The target was the Xcc1710-like domain-containing protein from Maricaulaceae.

Target sequence: MASELRVPAIDAFGDGGFRIGGVRKDGATLILDGAARAWTGAPDSPAGLAPEHFDDLIGARLRPDVVVLGAGARLVHPPADVRRAFREAGIGLEVMDTGSACRAYNLLASEARRVYAALLPV

Starting binder sequence: MERRFFRLGDRPPIAVALDDPAYEDGLIRDQPLRLPGSRRYYVIAPDEVDAFVAFLAAQGFEEVPAP

In silico complex, binder last:
């Protein structure tokens, strides 16, 4: 079998953070390039999102097929300019509540897609 | 327990289930079903299932009969 790169699974969410690949991450979190990092500058809700909040994902060296946005406790859509930025970059954007987003991320990652995540905590 | 099954191309189907008490404690489980032929089982809260199914459709998954 050819060499494989494992991406971390999201093991849990809640209490203002996530467990990713067995490691606790507090606060809003990005997952890209097989690793989790703090999502610096993330607003408290999707209504405050702007294209620049996604610069690390849209400008990633390895461009993703799709980004999953975890919108918090329930689905709240980001402003239209965010969706336009992803469309113009040719990157899919899937928006869900954070719990469902974690499950969608794990599903897509298990299907060998290049998937990144932007997750607001609950 | 209601289970719905979805398939992407020729890959084995995934199962989506409702009404699992463990879902509410923030644990994420990608557990194989104990039945032959299924390896992935996603528990989604009942009030979020429509959005998750729409996400699956957007990714090219098709709902299929239970195996």
């Amino acid at each position: 079998m050819a060499s494989e790169l494992r991406v971390p699974a999201i093991d849990a969410f809640g209490d203002g953070g996530f467990r990713i690949g067995g490691v606790r991450k507090d606060g809003a979190t990005l997952i890209l390039d097989g690793a989790a990092r703090a999502w610096t500058g993330a607003p408290d809700s999707p209504a405050g999102l702007a294209p620049e909040h996604f610069d690390d994902l849209i400008g990633a060296r390895l461009r993703p097929d799709v980004v999953v946005l975890g919108a918090g406790a329930r689905l709240v859509h980001p402003p239209a300019d965010v969706r336009r930025a992803f469309r113009e970059a040719g990157i899919g954007l899937e928006v869900m509540d954070t719990g469902s987003a974690c499950r969608a991320y794990n599903l897509l990652a298990s299907e060998a897609r290049r998937v990144y995540a932007a997750l607001l905590p609950v | 327990m209601e289970r719905r099954f979805f398939r992407l191309g020729d890959r084995p189907p995934i199962a989506v289930a409702l009404d699992d008490p463990a879902y509410e404690d923030g644990l994420i489980r990608d557990q194989p079903l104990r039945l032959p032929g299924s390896r992935r089982y996603y528990v989604i809260a009942p009030d979020e299932v429509d959005a998750f199914v729409a996400f699956l459709a957007a990714q090219g998954f098709e709902e299929v009969p239970a195996p």

Structures and binding changes alike were computed, not measured, and reflect a model's view of each variant's interface.

The first candidate, I28S/R40L/A58S, had a negative predicted binding outlook relative to the starting design, which remained the template. No reliable pose emerged. In the template, binder loop residue I28 lay against target I10, D11, A12, F13 and C102, while binder strand residue R40 bonded to target S110 and E111. Losing both nonpolar bulk and a charge pair probably mattered more than altering binder A58, which only grazed target E94.

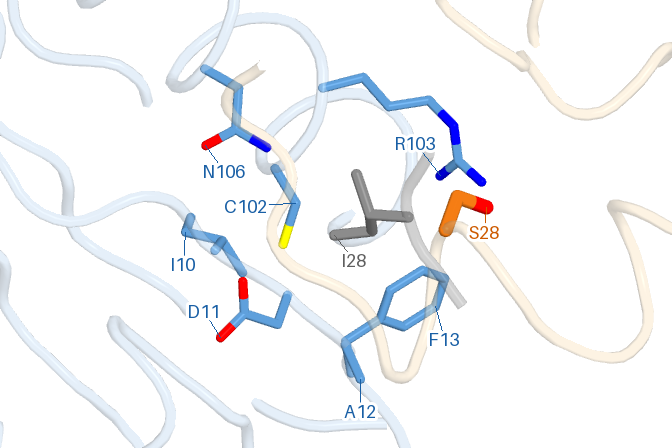
I28S on the earlier pose near target I10, F13 and C102, with the old side chain gray, the new one orange and target residues blue. Here and below, any dashes link polar atoms that lie close in one sampled model; a bond that most other predictions lack is treated as absent in the text.

In terms of predicted binding, D30A/Q31K made the binder superior to the template, and it became the new template. Neither loop position had previously held a steady contact. Now A30 rested on target I10 and F13 and made backbone hydrogen bonds to D11 and N106, while K31 formed a backbone bond and a salt bridge with target D11. Binder D25 also paired with target R19, and binder L27 met target A12 and F13. Removing an acid and adding a base plausibly let the loop settle beside the target's acidic D11.

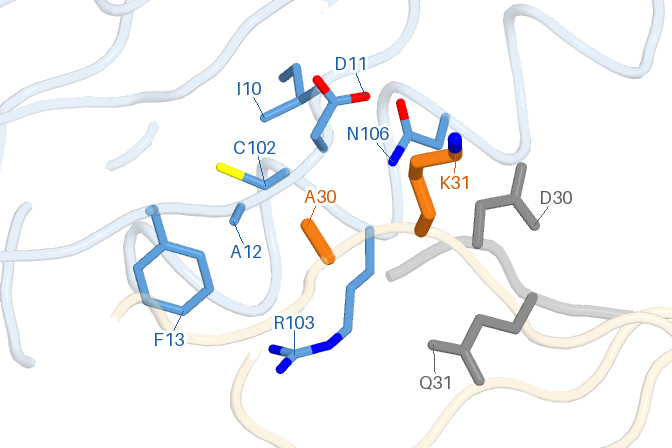
D30A/Q31K near target I10, D11, F13 and N106, with the old binder overlaid on the new pose.

R11E/D25A/R40L produced far looser predicted binding than the template. The candidate could not be placed with confidence. Each change removed a salt bridge partner: binder R11 and R40 had paired with target E111, and binder D25 with target R19. The new glutamate may also have repelled target E111, although the three effects were not separated.

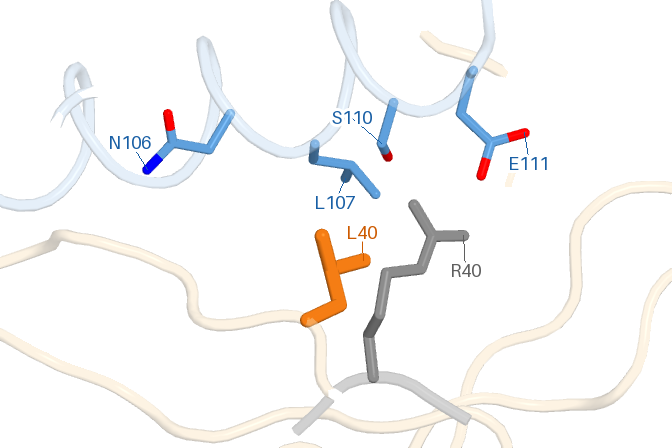
R40L on the earlier pose, beside target L107, S110 and E111.

By the model's reckoning, K31H/F61V was a weaker binder than the template. H31 still touched target D11 but lacked the lysine's salt bridge and backbone bond, consistent with histidine being shorter and mostly uncharged. The small V61 lost the phenylalanine's contact with target L107, as did binder Y42. Either change could have been responsible.

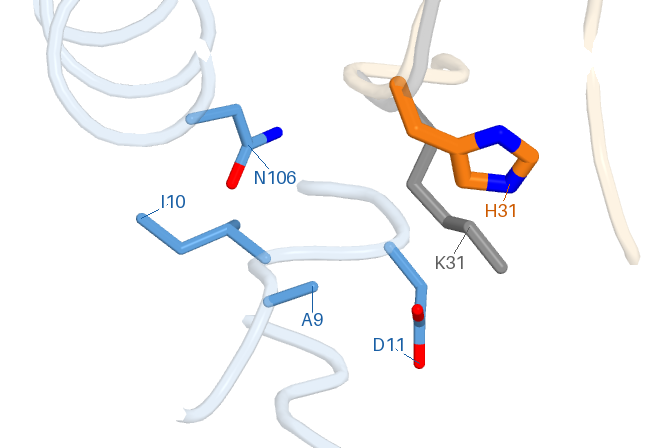
K31H with target A9, I10, D11 and N106.

For I14V/A30L/Q59M, the computed binding outlook was negative. V14 kept its contact with target L107. L30 touched more of the target than alanine had, but lost the backbone bond to target N106, and binder R29 lost its bond to target R103. In the binder's helix, M59 gave up glutamine's hydrogen bonds to target E94 and R113. Added nonpolar contact apparently did not repay the lost polar bonds.

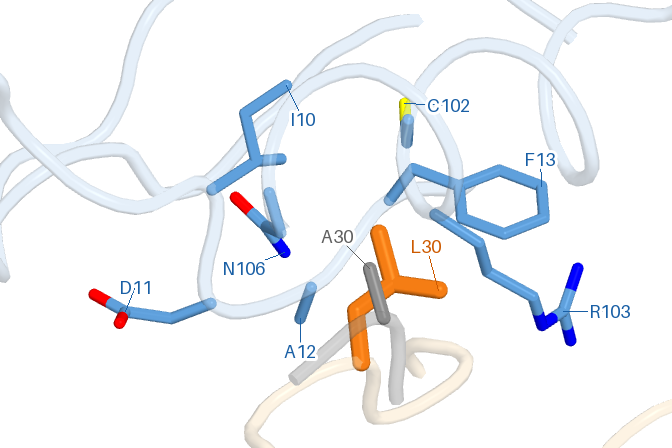
A30L among target I10, D11, F13, C102 and N106.

I28P/Y42F/A58S was predicted to make the binder far inferior to the template. No dependable pose was found. Binder I28 had by now shifted to pair with the backbone of target F13, binder Y42 lay on target L107, and binder A58 skimmed target E94. Proline may have strained the loop, or the tyrosine hydroxyl may have been needed, but the cause was unresolved.

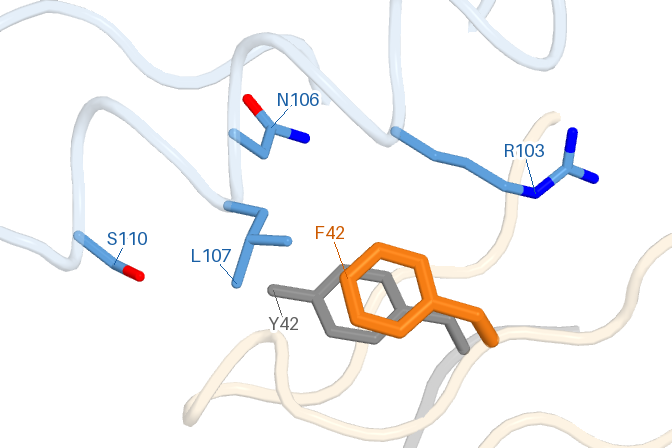
Y42F with target R103, N106, L107 and S110.

The single change L8Q produced much looser modelled binding than the template. The pose became uncertain, although this binder loop leucine had only brushed target E111. So slight a contact did not explain the result; the leucine may instead have supported the binder's own fold.

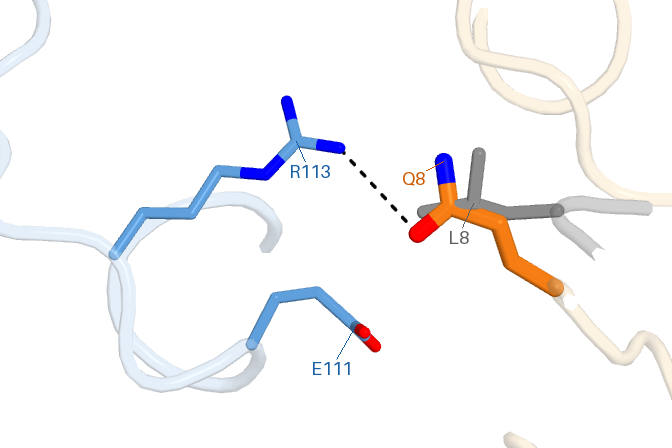
L8Q near target E111 and R113.

The model judged R29I/A30K/I44W a weaker binder than the template. Binder positions 29 and 30 lost all steady contact, including backbone bonds to target R103, D11 and N106, and binder D25 parted from target R19. Lysine probably fitted poorly in the snug site that alanine had occupied. On the binder's strand, W44 kept contact with target R103 and added A104, evidently without compensating.

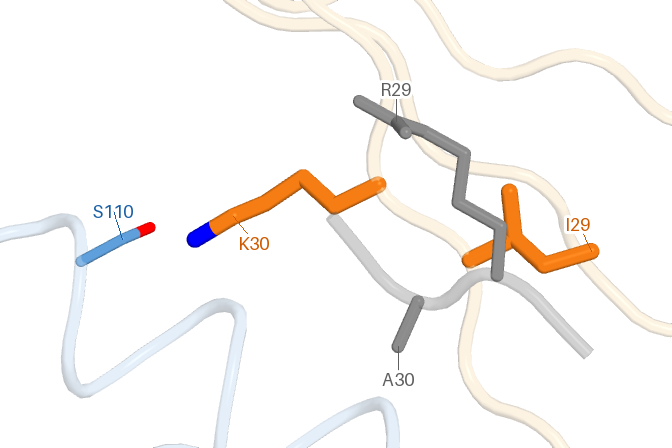
R29I/A30K with target S110, the old binder overlaid on the new pose.

The predicted binding outlook for I14V/A58R/F61Y was positive, and this candidate became the template. Where alanine had hardly reached target E94, R58 formed a salt bridge with it. Y61 kept an aromatic ring on target L107 and added a hydrogen bond to E111. These bonds to acidic residues probably outweighed the fainter contact of V14 with target L107 and the loss of a salt bridge between binder E48 and target R103.

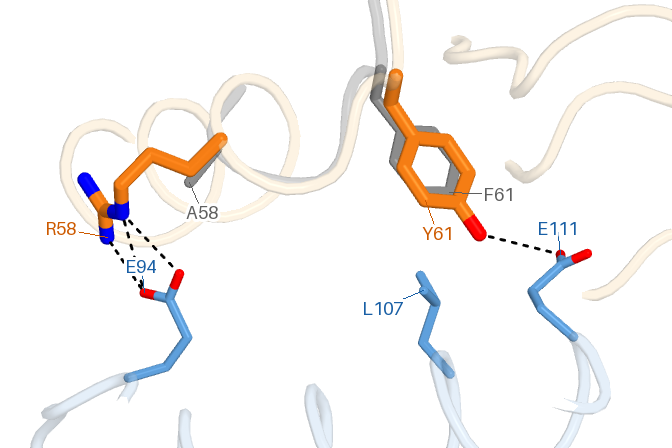
A58R/F61Y with target E94, L107 and E111.

In terms of expected binding, V14N left the binder far inferior to the template. The model found no trustworthy pose. Valine had made only marginal contact with target L107, so lost contact seemed an insufficient cause. Isoleucine and valine are both nonpolar and favor strands, whereas asparagine may have destabilized this strand of the binder.

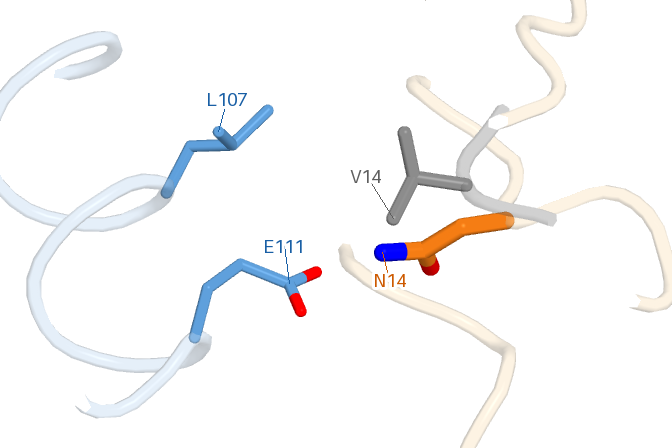
V14N on the earlier pose, near target L107 and E111.

M1P/I44V gave predicted binding about equivalent to that of the template, which was retained. Binder position 1 had no steady contact in either form. V44 largely withdrew from target R103, while binder Y42 gained contact with that arginine, perhaps offsetting the smaller side chain.

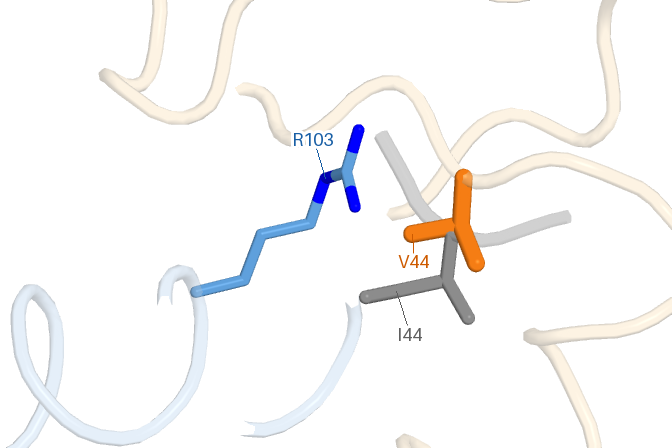
I44V beside target R103.

By the model's estimate, I28S alone gave a weaker binder than the template. Serine preserved both the backbone bond and the contact with target F13, so the contacts offered no clear explanation. A small polar side chain presumably covered the phenylalanine less well than isoleucine, or left the loop more flexible.

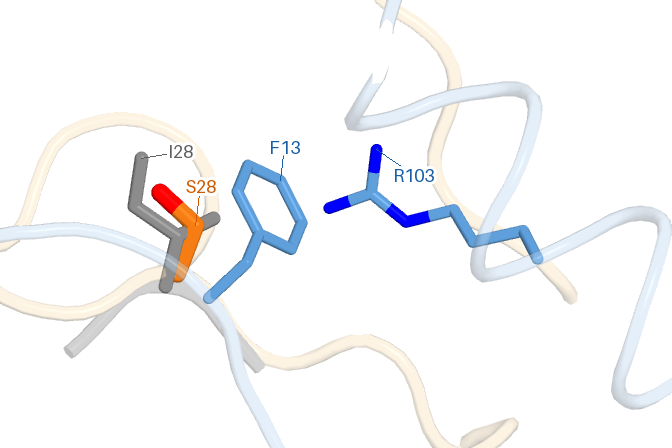
I28S with target F13 and R103.

L27I/K31E/R58K had a strongly negative computed binding outlook. Binder L27 had spanned target A12 through D15, whereas I27 merely grazed D11 and A12. E31 lost contact with target D11, plausibly through repulsion between the two acids. The pose shifted, and the loop returned to its starting alignment, with binder G26 bonded to target F13 and binder I28 to target D11. K58 kept the salt bridge to target E94, making the loop changes the likelier cause.

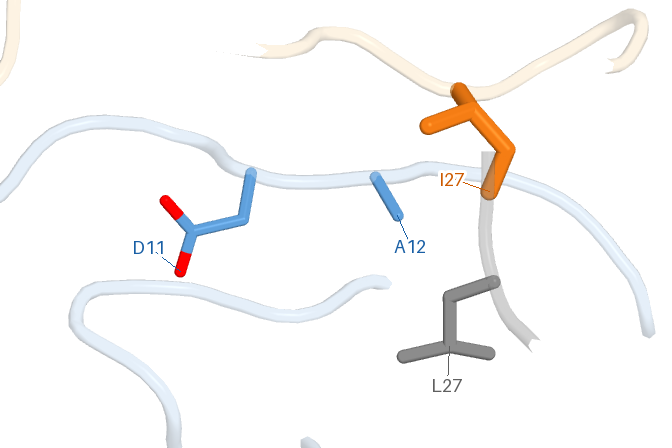
L27I near target D11 and A12, with the old binder overlaid on the new pose.

A30R/L56I/R58M made the binder far inferior to the template in predicted binding. No convincing pose remained. Arginine was probably too large for the site of A30 against target I10 and F13, in keeping with the candidates carrying leucine or lysine there. However, M58 also could not form the salt bridge to target E94, and L56I reshaped a helix residue that had touched target L107.

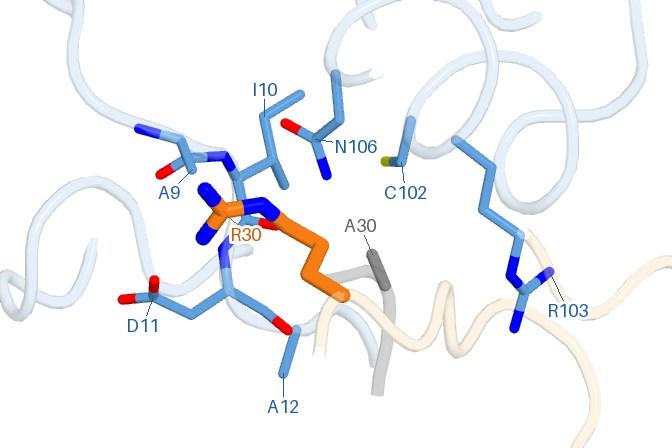
A30R on the earlier pose, among target I10, D11, C102 and N106.

Compared with the template, F52Y/F55Y produced far looser predicted binding. The candidate could not be positioned reliably. On the binder's helix, F52 had lain against target R103 and A104, and F55 against target E94, M96, A104 and L108. The added hydroxyls may have crowded this largely nonpolar patch or been buried without partners.

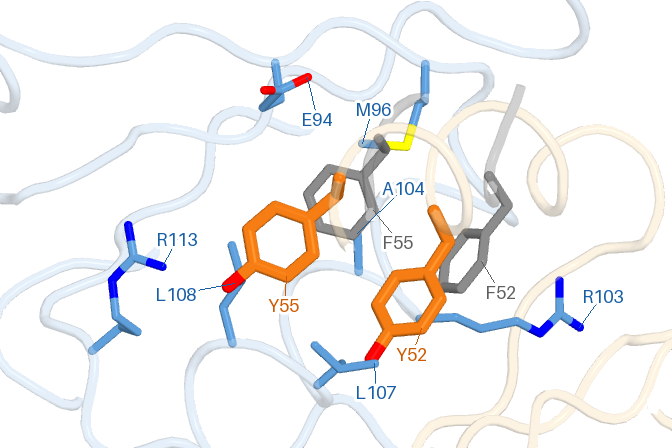
F52Y/F55Y on the earlier pose, facing target M96, R103, A104 and L108.

The model rated I28P/R29P a weaker binder than the template. The prolines kept their positions' backbone bonds to target F13 and R103, respectively. Farther along the loop, however, binder A30 left target F13 and binder K31 lost its backbone bond to target D11, suggesting that the stiffened segment displaced its neighbors.

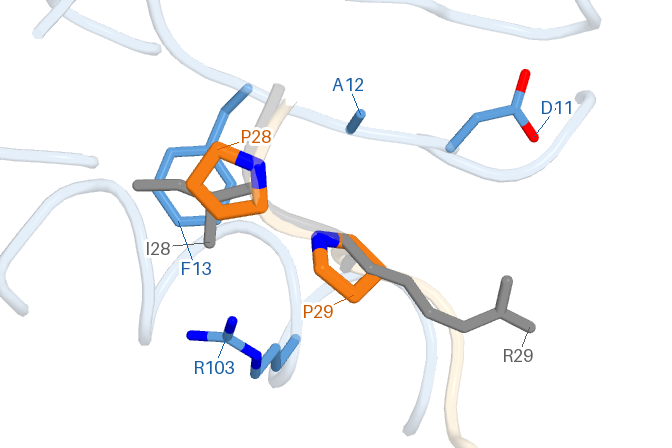
I28P/R29P with target D11, A12, F13 and R103.

For Y23N, the predicted binding outlook was positive, and the change entered the template. The tyrosine had made no steady contact, and asparagine only brushed target A12. Elsewhere, binder A30 gained contact with target C102, binder K31 a backbone bond to target I10, and binder Y42 contact with target R103. Binder E48 also left the like-charged target D97, although helix contacts with target A104 and L108 thinned. The benefit was probably indirect, through better seating of the loop.

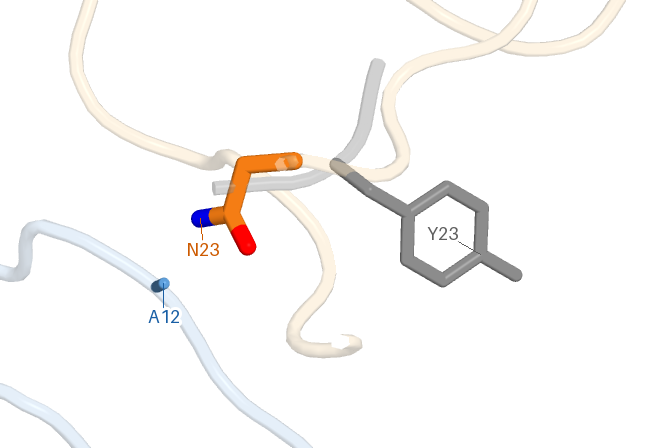
Y23N beside target A12.

In terms of modelled binding, P13I/R40L/D50E made the binder far inferior to the template. Binder positions 13 and 50 had no steady contact before or after. R40 had lain on target L107 and bonded to S110 and E111; leucine did none of this, and binder Y42 also lost its hold on target L107. R40L was thus the likeliest cause, and every candidate carrying it fared worse, although it was never tested alone.

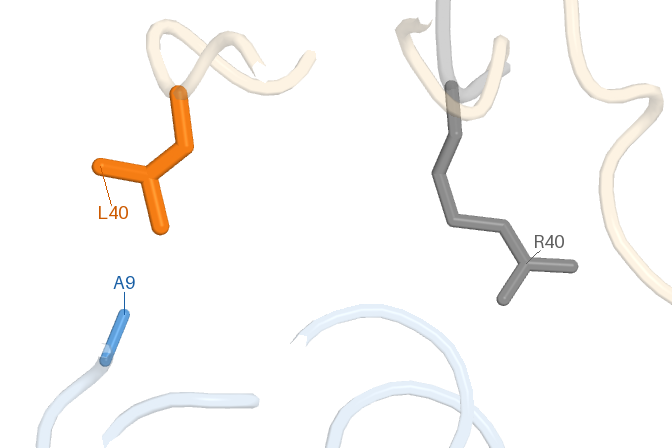
R40L with target A9, the old binder overlaid on the new pose.

The best design overall carried I14V/Y23N/D30A/Q31K/A58R/F61Y. It was predicted to bind far better than the starting design, with a confidently modelled interface.

Final binder sequence: MERRFFRLGDRPPVAVALDDPANEDGLIRAKPLRLPGSRRYYVIAPDEVDAFVAFLARQGYEEVPAP

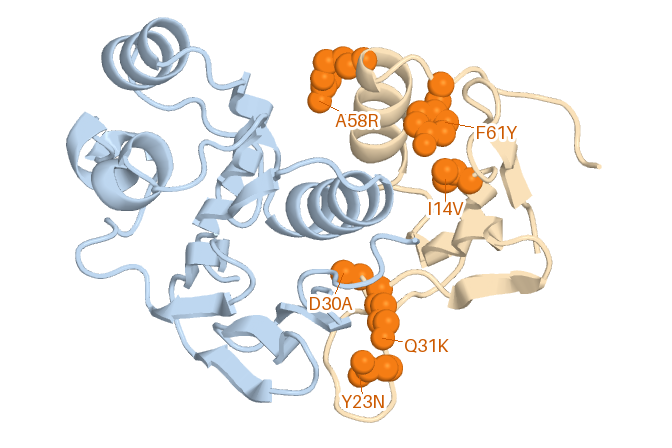
The whole final complex, with the target pale blue, the binder pale orange and side chains that differ from the start as orange spheres.

The predictions favored a binder whose loop at positions 27 to 31 ran along target residues 9 to 15, held by backbone hydrogen bonds. This loop fared best with leucine at 27, isoleucine at 28, a small alanine at 30 and a positive lysine at 31 facing target D11. Nearby, binder D25 paired with target R19, and asparagine was preferred to tyrosine at binder position 23.

Against the target helix bearing R103, A104, L107 and L108, the predictions favored the binder's aromatic Y42, F52, F55 and Y61, bordered by partners for the target's acids. Binder R11, R40 and the hydroxyl of Y61 served target E111, while binder R58 and Q59 served target E94. Binder position 44 tolerated valine in place of isoleucine.

Single changes argued against polar replacements for binder L8, V14 and I28, even though the first two scarcely met the target. Combined changes argued, less directly, against bulk at binder position 30, an acid at 31, prolines at 28 and 29, tyrosines at 52 and 55, and removal of the arginines facing target E111.